# Substitutions in a minibinder against a Streptomyces alanine acetyltransferase

The surface this binder covers on a Streptomyces alanine acetyltransferase centres on a helix bearing both hydrophobic and charged side chains. A glycine-rich loop lies to one side, and a strand and further loops lie to the other. The binder has 64 residues and meets this surface with two helices and its own loops.

Target sequence: MPDEITLRPVTADDLDLFDREFNGPEGSGPYQWFGFGSSAGLRRQFAETGLLGADGGVLSVAEAGRTVGRVEWFAGTWGRPATSTCWTLAIGLAPAARGRGTGTRAQRLLAEYLFSHTRAERLQAWTDCANLAEQRALEKAGFVREGVLRSAQWRGGRWHDQVIFSMLRSEWPGGAQG

Starting binder: SDYSKEYSGEYLDELIDLLEYALNILDNPEEYGYDEENIEAVEFHREQLEEAIKEAKARLAAQQ

Backbone model:
Amino acid sequence: MPDEITLRPVTADDLDLFDREFNGPEGSGPYQWFGFGSSAGLRRQFAETGLLGADGGVLSVAEAGRTVGRVEWFAGTWGRPATSTCWTLAIGLAPAARGRGTGTRAQRLLAEYLFSHTRAERLQAWTDCANLAEQRALEKAGFVREGVLRSAQWRGGRWHDQVIFSMLRSEWPGGAQG
Amino acid sequence: SDYSKEYSGEYLDELIDLLEYALNILDNPEEYGYDEENIEAVEFHREQLEEAIKEAKARLAAQQ
Repeated sequence: MPDEITLRPVTADDLDLFDREFNGPEGSGPYQWFGFGSSAGLRRQFAETGLLGADGGVLSVAEAGRTVGRVEWFAGTWGRPATSTCWTLAIGLAPAARGRGTGTRAQRLLAEYLFSHTRAERLQAWTDCANLAEQRALEKAGFVREGVLRSAQWRGGRWHDQVIFSMLRSEWPGGAQG
Repeated sequence: SDYSKEYSGEYLDELIDLLEYALNILDNPEEYGYDEENIEAVEFHREQLEEAIKEAKARLAAQQ
């Protein structure tokens, strides 16, 4: 039986874990390494808001009570922000937590959280055309493939195509039996 | 090909699901939005996927 997966508020210890696991090419993996960055801004925002705000947030992914990664959401729009805001999602799991369905379950939980606590009609996410694991995890979480965004992401000295997925509120089973 | 290093024996069904997903893309690239240029991002070849699926299914069966 798979261990219980939960989403929970980020803690200070989680920030240290994220710095160790996600601030380098090996930990970020081939699809999410964009260069080194500082966590100073994130830590200030954590102190001010707990990384939870009107325009986005971060929650830790816990497996059997241990933080193994994070999910994030950011305001996005295909129209005017006052009327057309949607959530763009992201996920990062520590390497040891990959390959066992955790990403699918975390993204389902995030969709439930956002549809339950915001009025957004649309959630969206994109990932590399080569990142088949994340594509499949999104499909299993109930997201619908919408297409390919050509030359959308600069990484490793070249442009990479991305696959965009979405979930609409009417497609979310409402926390019911899927 | 490197996906097998990320999957434990308890999660062979997750590996099989992923490999079959890759094979379905290679069989139906237009349905998934791939063209001749970006299908090369799928690092697997059909024969490699078929062998990997066969091996993973045999490993799963041996655990019973």

All structures and outcomes here are a model's predictions, and none has been measured. Each design is compared with the template, the best design so far. Every substitution is in the binder.

## A22->L, Y32->F, Y34->F and V42->P

Could these substitutions give the binder a tighter hold on the target? No, the predicted hold is far looser, and the model cannot place the binder reliably. In the template, Y32 lies against target R145, Y34 hydrogen-bonds to target Q135 and the C129 backbone, and A22 and V42 sit by target L132. Proline may disrupt the second helix, but no substitution is isolated.

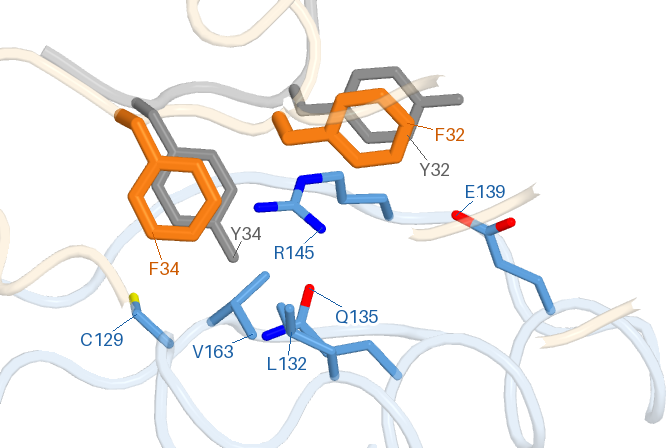
Y34->F and Y32->F near target C129, Q135 and R145, with old side chains gray, new ones orange and target residues blue. These views use one predicted model apiece and draw its polar contacts as dashes; a bond that most other predictions lack is treated as absent in the text.

## E6->F, Y21->Q, Y34->H and N38->D

Is this design an improvement or a regression? A large regression in predicted binding, with no dependable pose. Y21, on the first helix, had rested on target Q135, R136 and E139, a surface glutamine would cover less well. N38 had hydrogen-bonded to target D161, which an aspartate might repel.

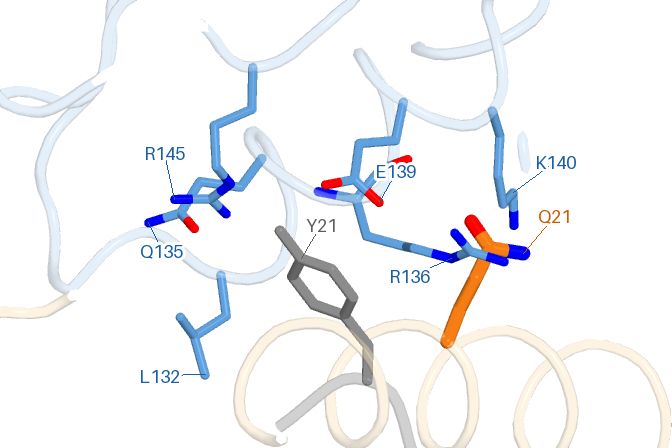
Y21->Q overlaid on the template's pose, near target Q135, R136 and E139.

## E14->A and Y21->F

True or false: this pair binds less tightly than the template? True, as modelled, and its placement is uncertain. Alanine cannot keep E14's salt bridge with target K140, and phenylalanine lacks the hydroxyl for Y21's hydrogen bonds to target E139 and R145. Either loss could matter.

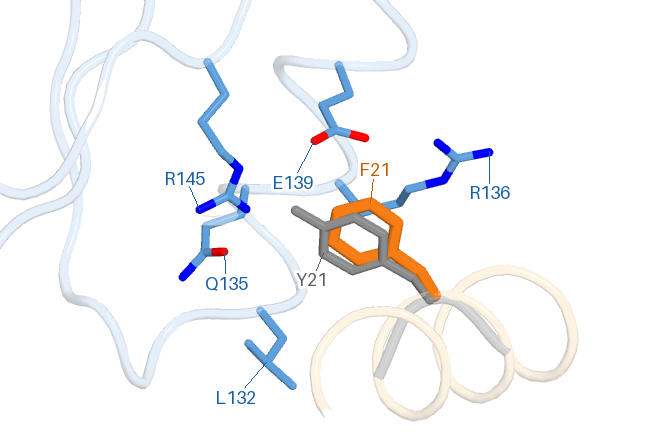
Y21->F overlaid on the template's pose, near target E139 and R145.

## E10->Y

Does E10->Y make this a weaker binder? Yes, it is predicted to be far weaker, with no settled pose. E10 sits in the binder's opening loop and has no steady contact with the target, so the contacts do not explain the result.

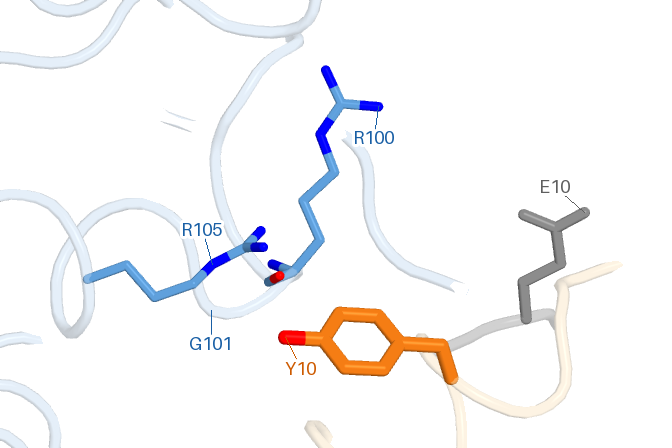
E10->Y overlaid on the template's pose, near target R100, G101 and R105.

## Y3->H, Y7->F, Y21->F and A41->D

Do these substitutions damage binding? They don't; predicted binding is about the same, so the template stays. The pose shifts, and positions 3 and 7 lose touch with the target. F21 still lies along the target helix without its hydrogen bonds, while D41 gains a salt bridge to target R158. Gains and losses may cancel.

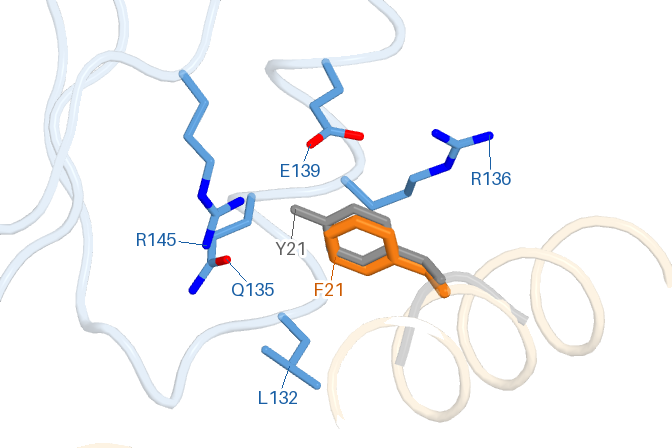
Y21->F beside target L132, Q135, R136 and E139.

## E37->R

Could E37->R tighten the hold? Yes, the modelled hold is tighter, and this design becomes the template. E37, in the loop between the binder's helices, had no steady partner. R37 forms a salt bridge with target D161 and a hydrogen bond to S151, suggesting that positive charge suits this spot. The pose also shifts, bringing Y21 against target L132.

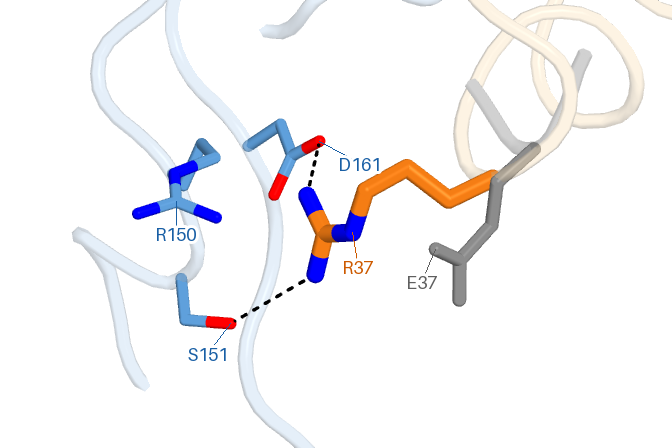
E37->R beside target S151 and D161.

## Y21->W

Is Y21->W a step forward or back? A long step back for predicted binding, leaving the binder's position unresolved. Y21 fits against target L132, Q135, R136 and E139, now hydrogen-bonding to Q135 and R145. Tryptophan is probably too bulky for that site, and it lacks the hydroxyl.

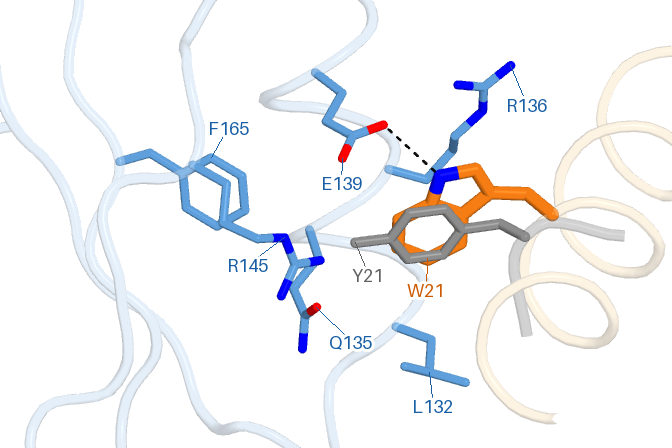
Y21->W among target L132, Q135, R136, E139 and R145.

## D17->N, L18->I, Y32->W and G33->A

True or false: this design binds less tightly? True, it is expected to bind much less tightly, and no reliable pose emerges. Asparagine removes the charge behind D17's salt bridges to target R136 and K140. The other substitutions reshape side chains near target L132, A133, R145 and V148, so the cause could be shared.

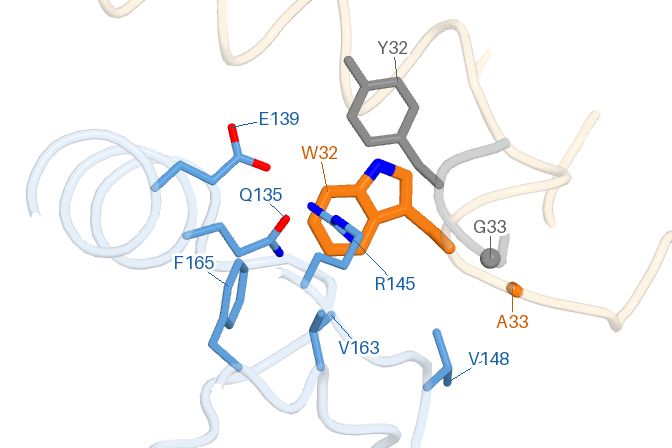
Y32->W and G33->A overlaid on the template's pose, near target R145 and V148.

## Y11->F and A41->T

Does this pair weaken the binder? Yes, the prediction is weaker binding. The ring at position 11 trades its contact with target R100 for G99, while T41 meets target A130 just as alanine did. These small differences do not clearly explain the decline.

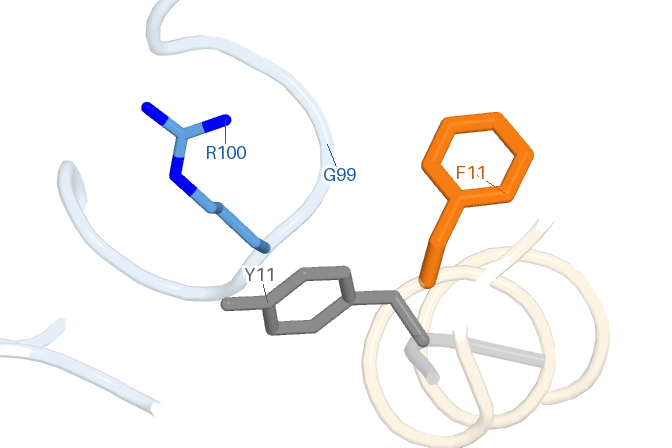
Y11->F beside target G99 and R100.

## D17->E, Y32->W, Y34->F and R37->I

Is binding harmed by these substitutions? It is; computed binding suffers badly and the pose becomes uncertain. Isoleucine cannot reproduce R37's bonds to target S151 and D161. That is a plausible cause, though the partners of target R136, R145 and C129 change too.

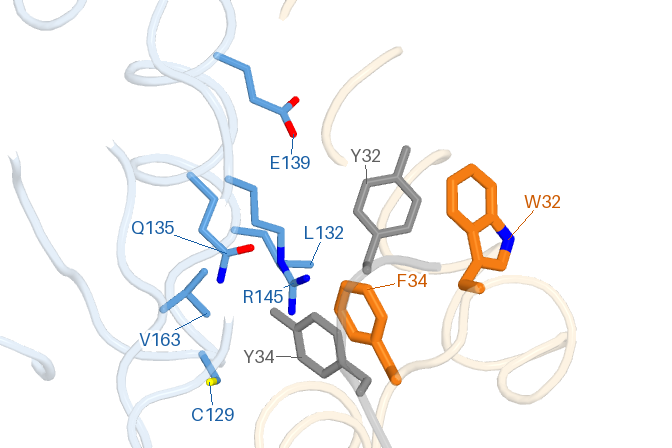
Y34->F and Y32->W near target C129, Q135 and R145.

## L18->R and Y21->F

Could this pair grip the target more firmly? No, the predicted grip is looser. L18 touched both target L132 and A133, but R18 keeps only A133. F21 stays against the helix yet loses the hydrogen bonds to target Q135 and R145. Both losses may contribute.

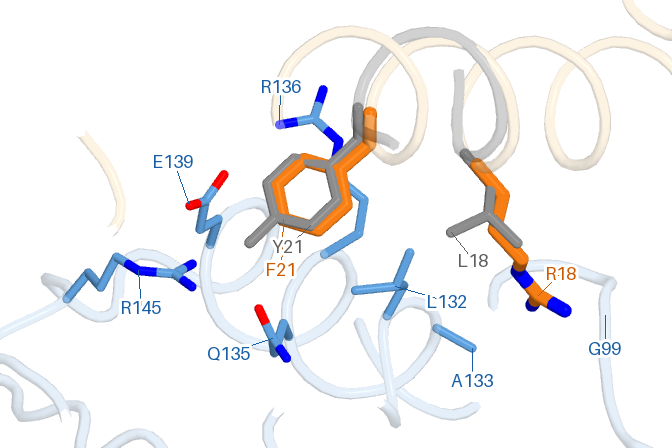
Y21->F and L18->R along target L132, A133, Q135 and R145.

## Y32->T

Is Y32->T an improvement or a regression? A severe regression in modelled binding, without a trustworthy pose. Y32 rests against target R145 and hydrogen-bonds to it through the backbone. Threonine has that backbone too, so the likelier problem is the missing ring or an altered loop shape.

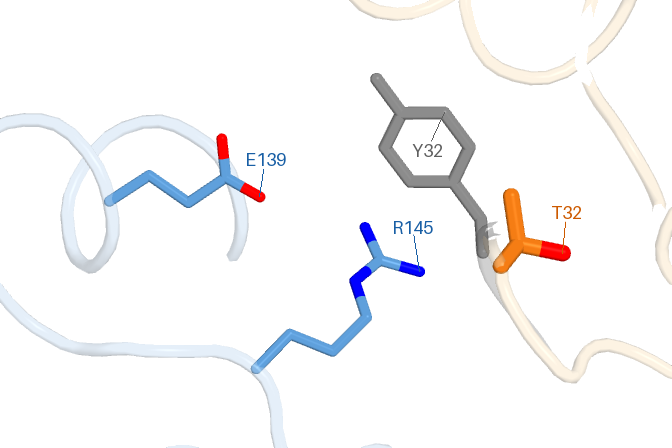
Y32->T near target E139 and R145.

## Y11->F, A22->L, G33->S and R37->Y

True or false: these substitutions loosen binding? True, and by a lot in the prediction, which finds no clear placement. Tyrosine cannot supply R37's salt bridge with target D161. Larger side chains at 22 and 33, where the template only grazes target L132 and V148, might also crowd the fit.

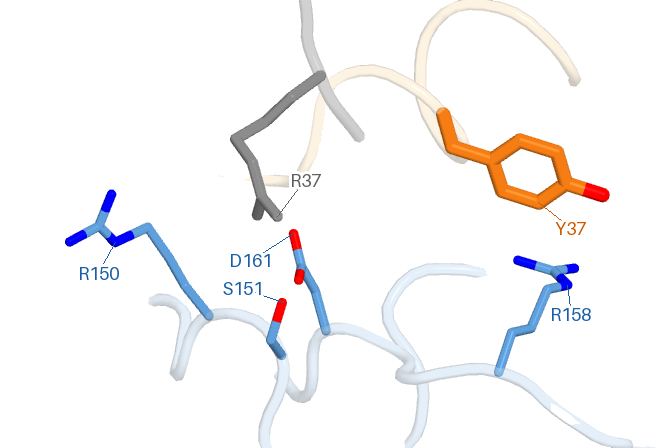
R37->Y overlaid on the template's pose, near target S151 and D161.

## L18->I, Y21->W, Y32->W and N38->K

Does this combination make a weaker binder? Yes, far weaker by prediction, with its pose in doubt. It includes Y21->W, which was very costly alone. The result therefore says little about the others, including lysine in place of N38's hydrogen bond to target D161.

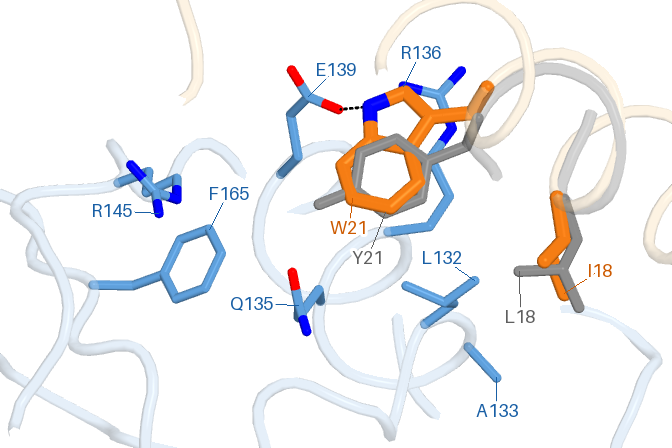
Y21->W and L18->I near target L132, A133, R136 and E139.

## E10->Y on the R37 template

Does E10->Y damage binding here? It doesn't; predicted binding improves, and this design becomes the template. Where E10 had no steady contact, Y10 lies against target R98 and G99. Y11 gains a backbone-to-backbone hydrogen bond with target G99, and Y34 gains contact with target V148 and V163.

The same substitution fared very poorly on the starting binder, which differs only at position 37. Perhaps R37 sets a pose in which the new ring can reach the target loop.

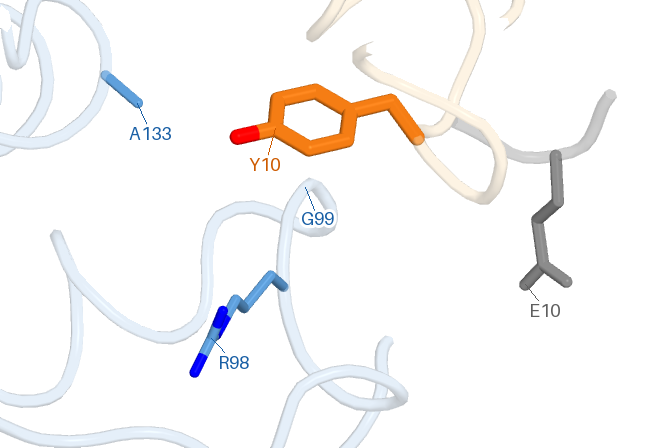
E10->Y beside target R98 and G99, with the old binder overlaid on the new pose.

## Y11->F and Y34->F

Could this pair give a tighter hold? Yes, the computed hold is tighter, and both carry forward. F11 keeps its contacts with target G99 and R100. F34 gives up the hydrogen bonds to target C129 and Q135 but stays against C129, V148 and V163, a largely nonpolar patch that may suit a plain ring. Both substitutions appeared in earlier, poorer designs, so context seems to matter, and neither earns the credit alone.

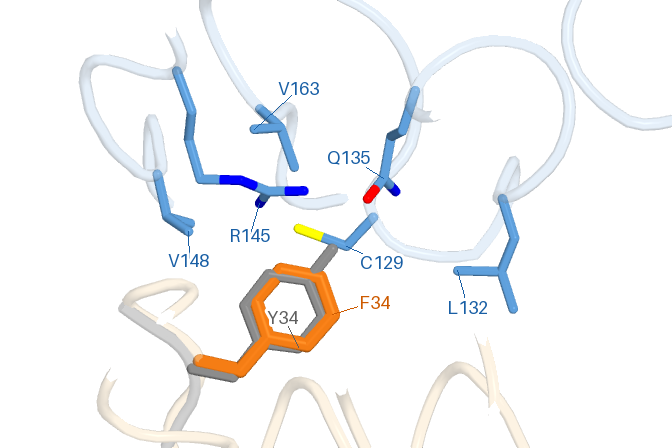
Y34->F among target C129, Q135, V148 and V163.

## L18->R and F34->L

Is this design a gain or a loss? A large loss in predicted binding, and the model cannot settle on a pose. Arginine brings charge to L18's hydrophobic contact with target L132 and A133, close to the positive R136. Leucine may also cover the target's C129 and V148 patch less well than F34.

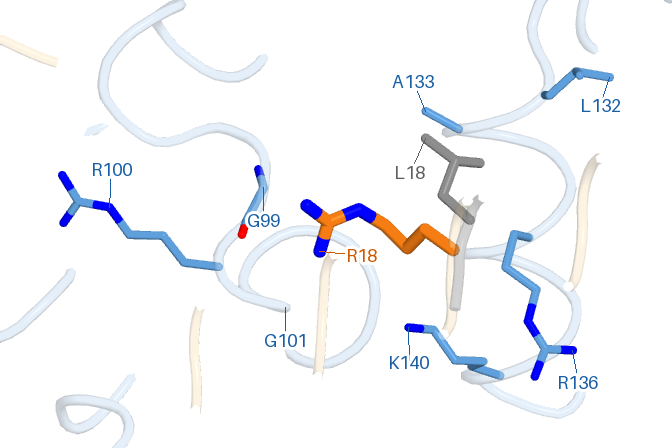
L18->R overlaid on the template's pose, near target L132, A133 and R136.

## K5->E, S8->E, F11->E and F44->D

True or false: this design binds less tightly? False; it is predicted to bind more tightly and becomes the template. E11 keeps the backbone bond to target G99 and the contact with R100, so neither requires a ring. E5, E8 and D44 have no steady target contacts, and F44's contact with target L132 is gone. Elsewhere, E6 gains a hydrogen bond to target Y31, and L18 moves from target L132 toward R136. Added negative charge may complement this arginine-rich surface, though no substitution is tested alone.

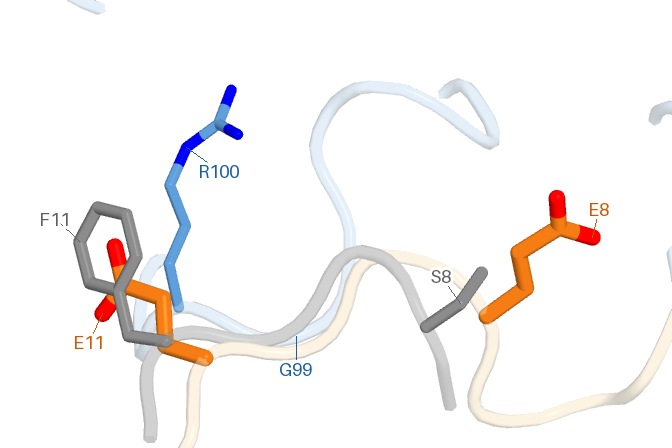
F11->E and S8->E near target G99 and R100.

## What this target wants from a binder

The best design carries K5->E, S8->E, E10->Y, Y11->E, Y34->F, E37->R and F44->D. It is predicted to bind far better than the start, and the model is confident in its interface.

Final binder: SDYSEEYEGYELDELIDLLEYALNILDNPEEYGFDERNIEAVEDHREQLEEAIKEAKARLAAQQ

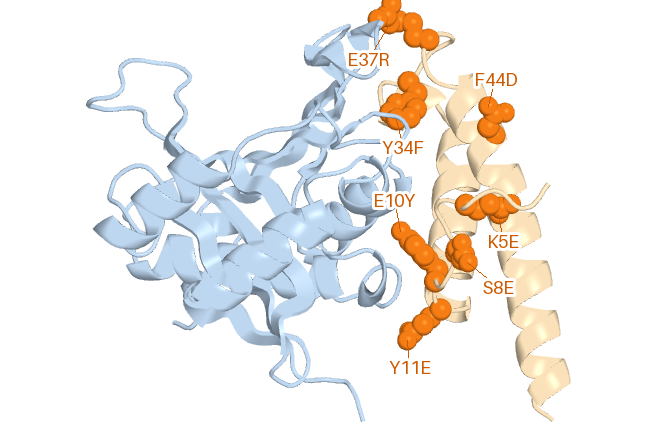
The final complex, with the target pale blue, the binder pale orange and side chains that differ from the start as orange spheres.

Along the target's helix, the predictions favor tyrosine at binder position 21, leucine at 18, and acidic residues at 14 and 17 facing target K140 and R136. From the binder's second helix, V42 and H45 cover target L132.

In the binder's middle loop, they favor tyrosine at 32 against target R145, an aromatic ring at 34 against C129 and V148, and arginine at 37 alongside N38 to engage D161. With R37 present, tyrosine at 10 suits the target's glycine-rich loop, while position 11 bonds through its backbone and accepts glutamate.

The clearest substitutions to avoid are Y21->W and Y32->T, each predicted to be very costly alone. Designs with arginine at 18, or that replace R37, also fare poorly, although always alongside other substitutions.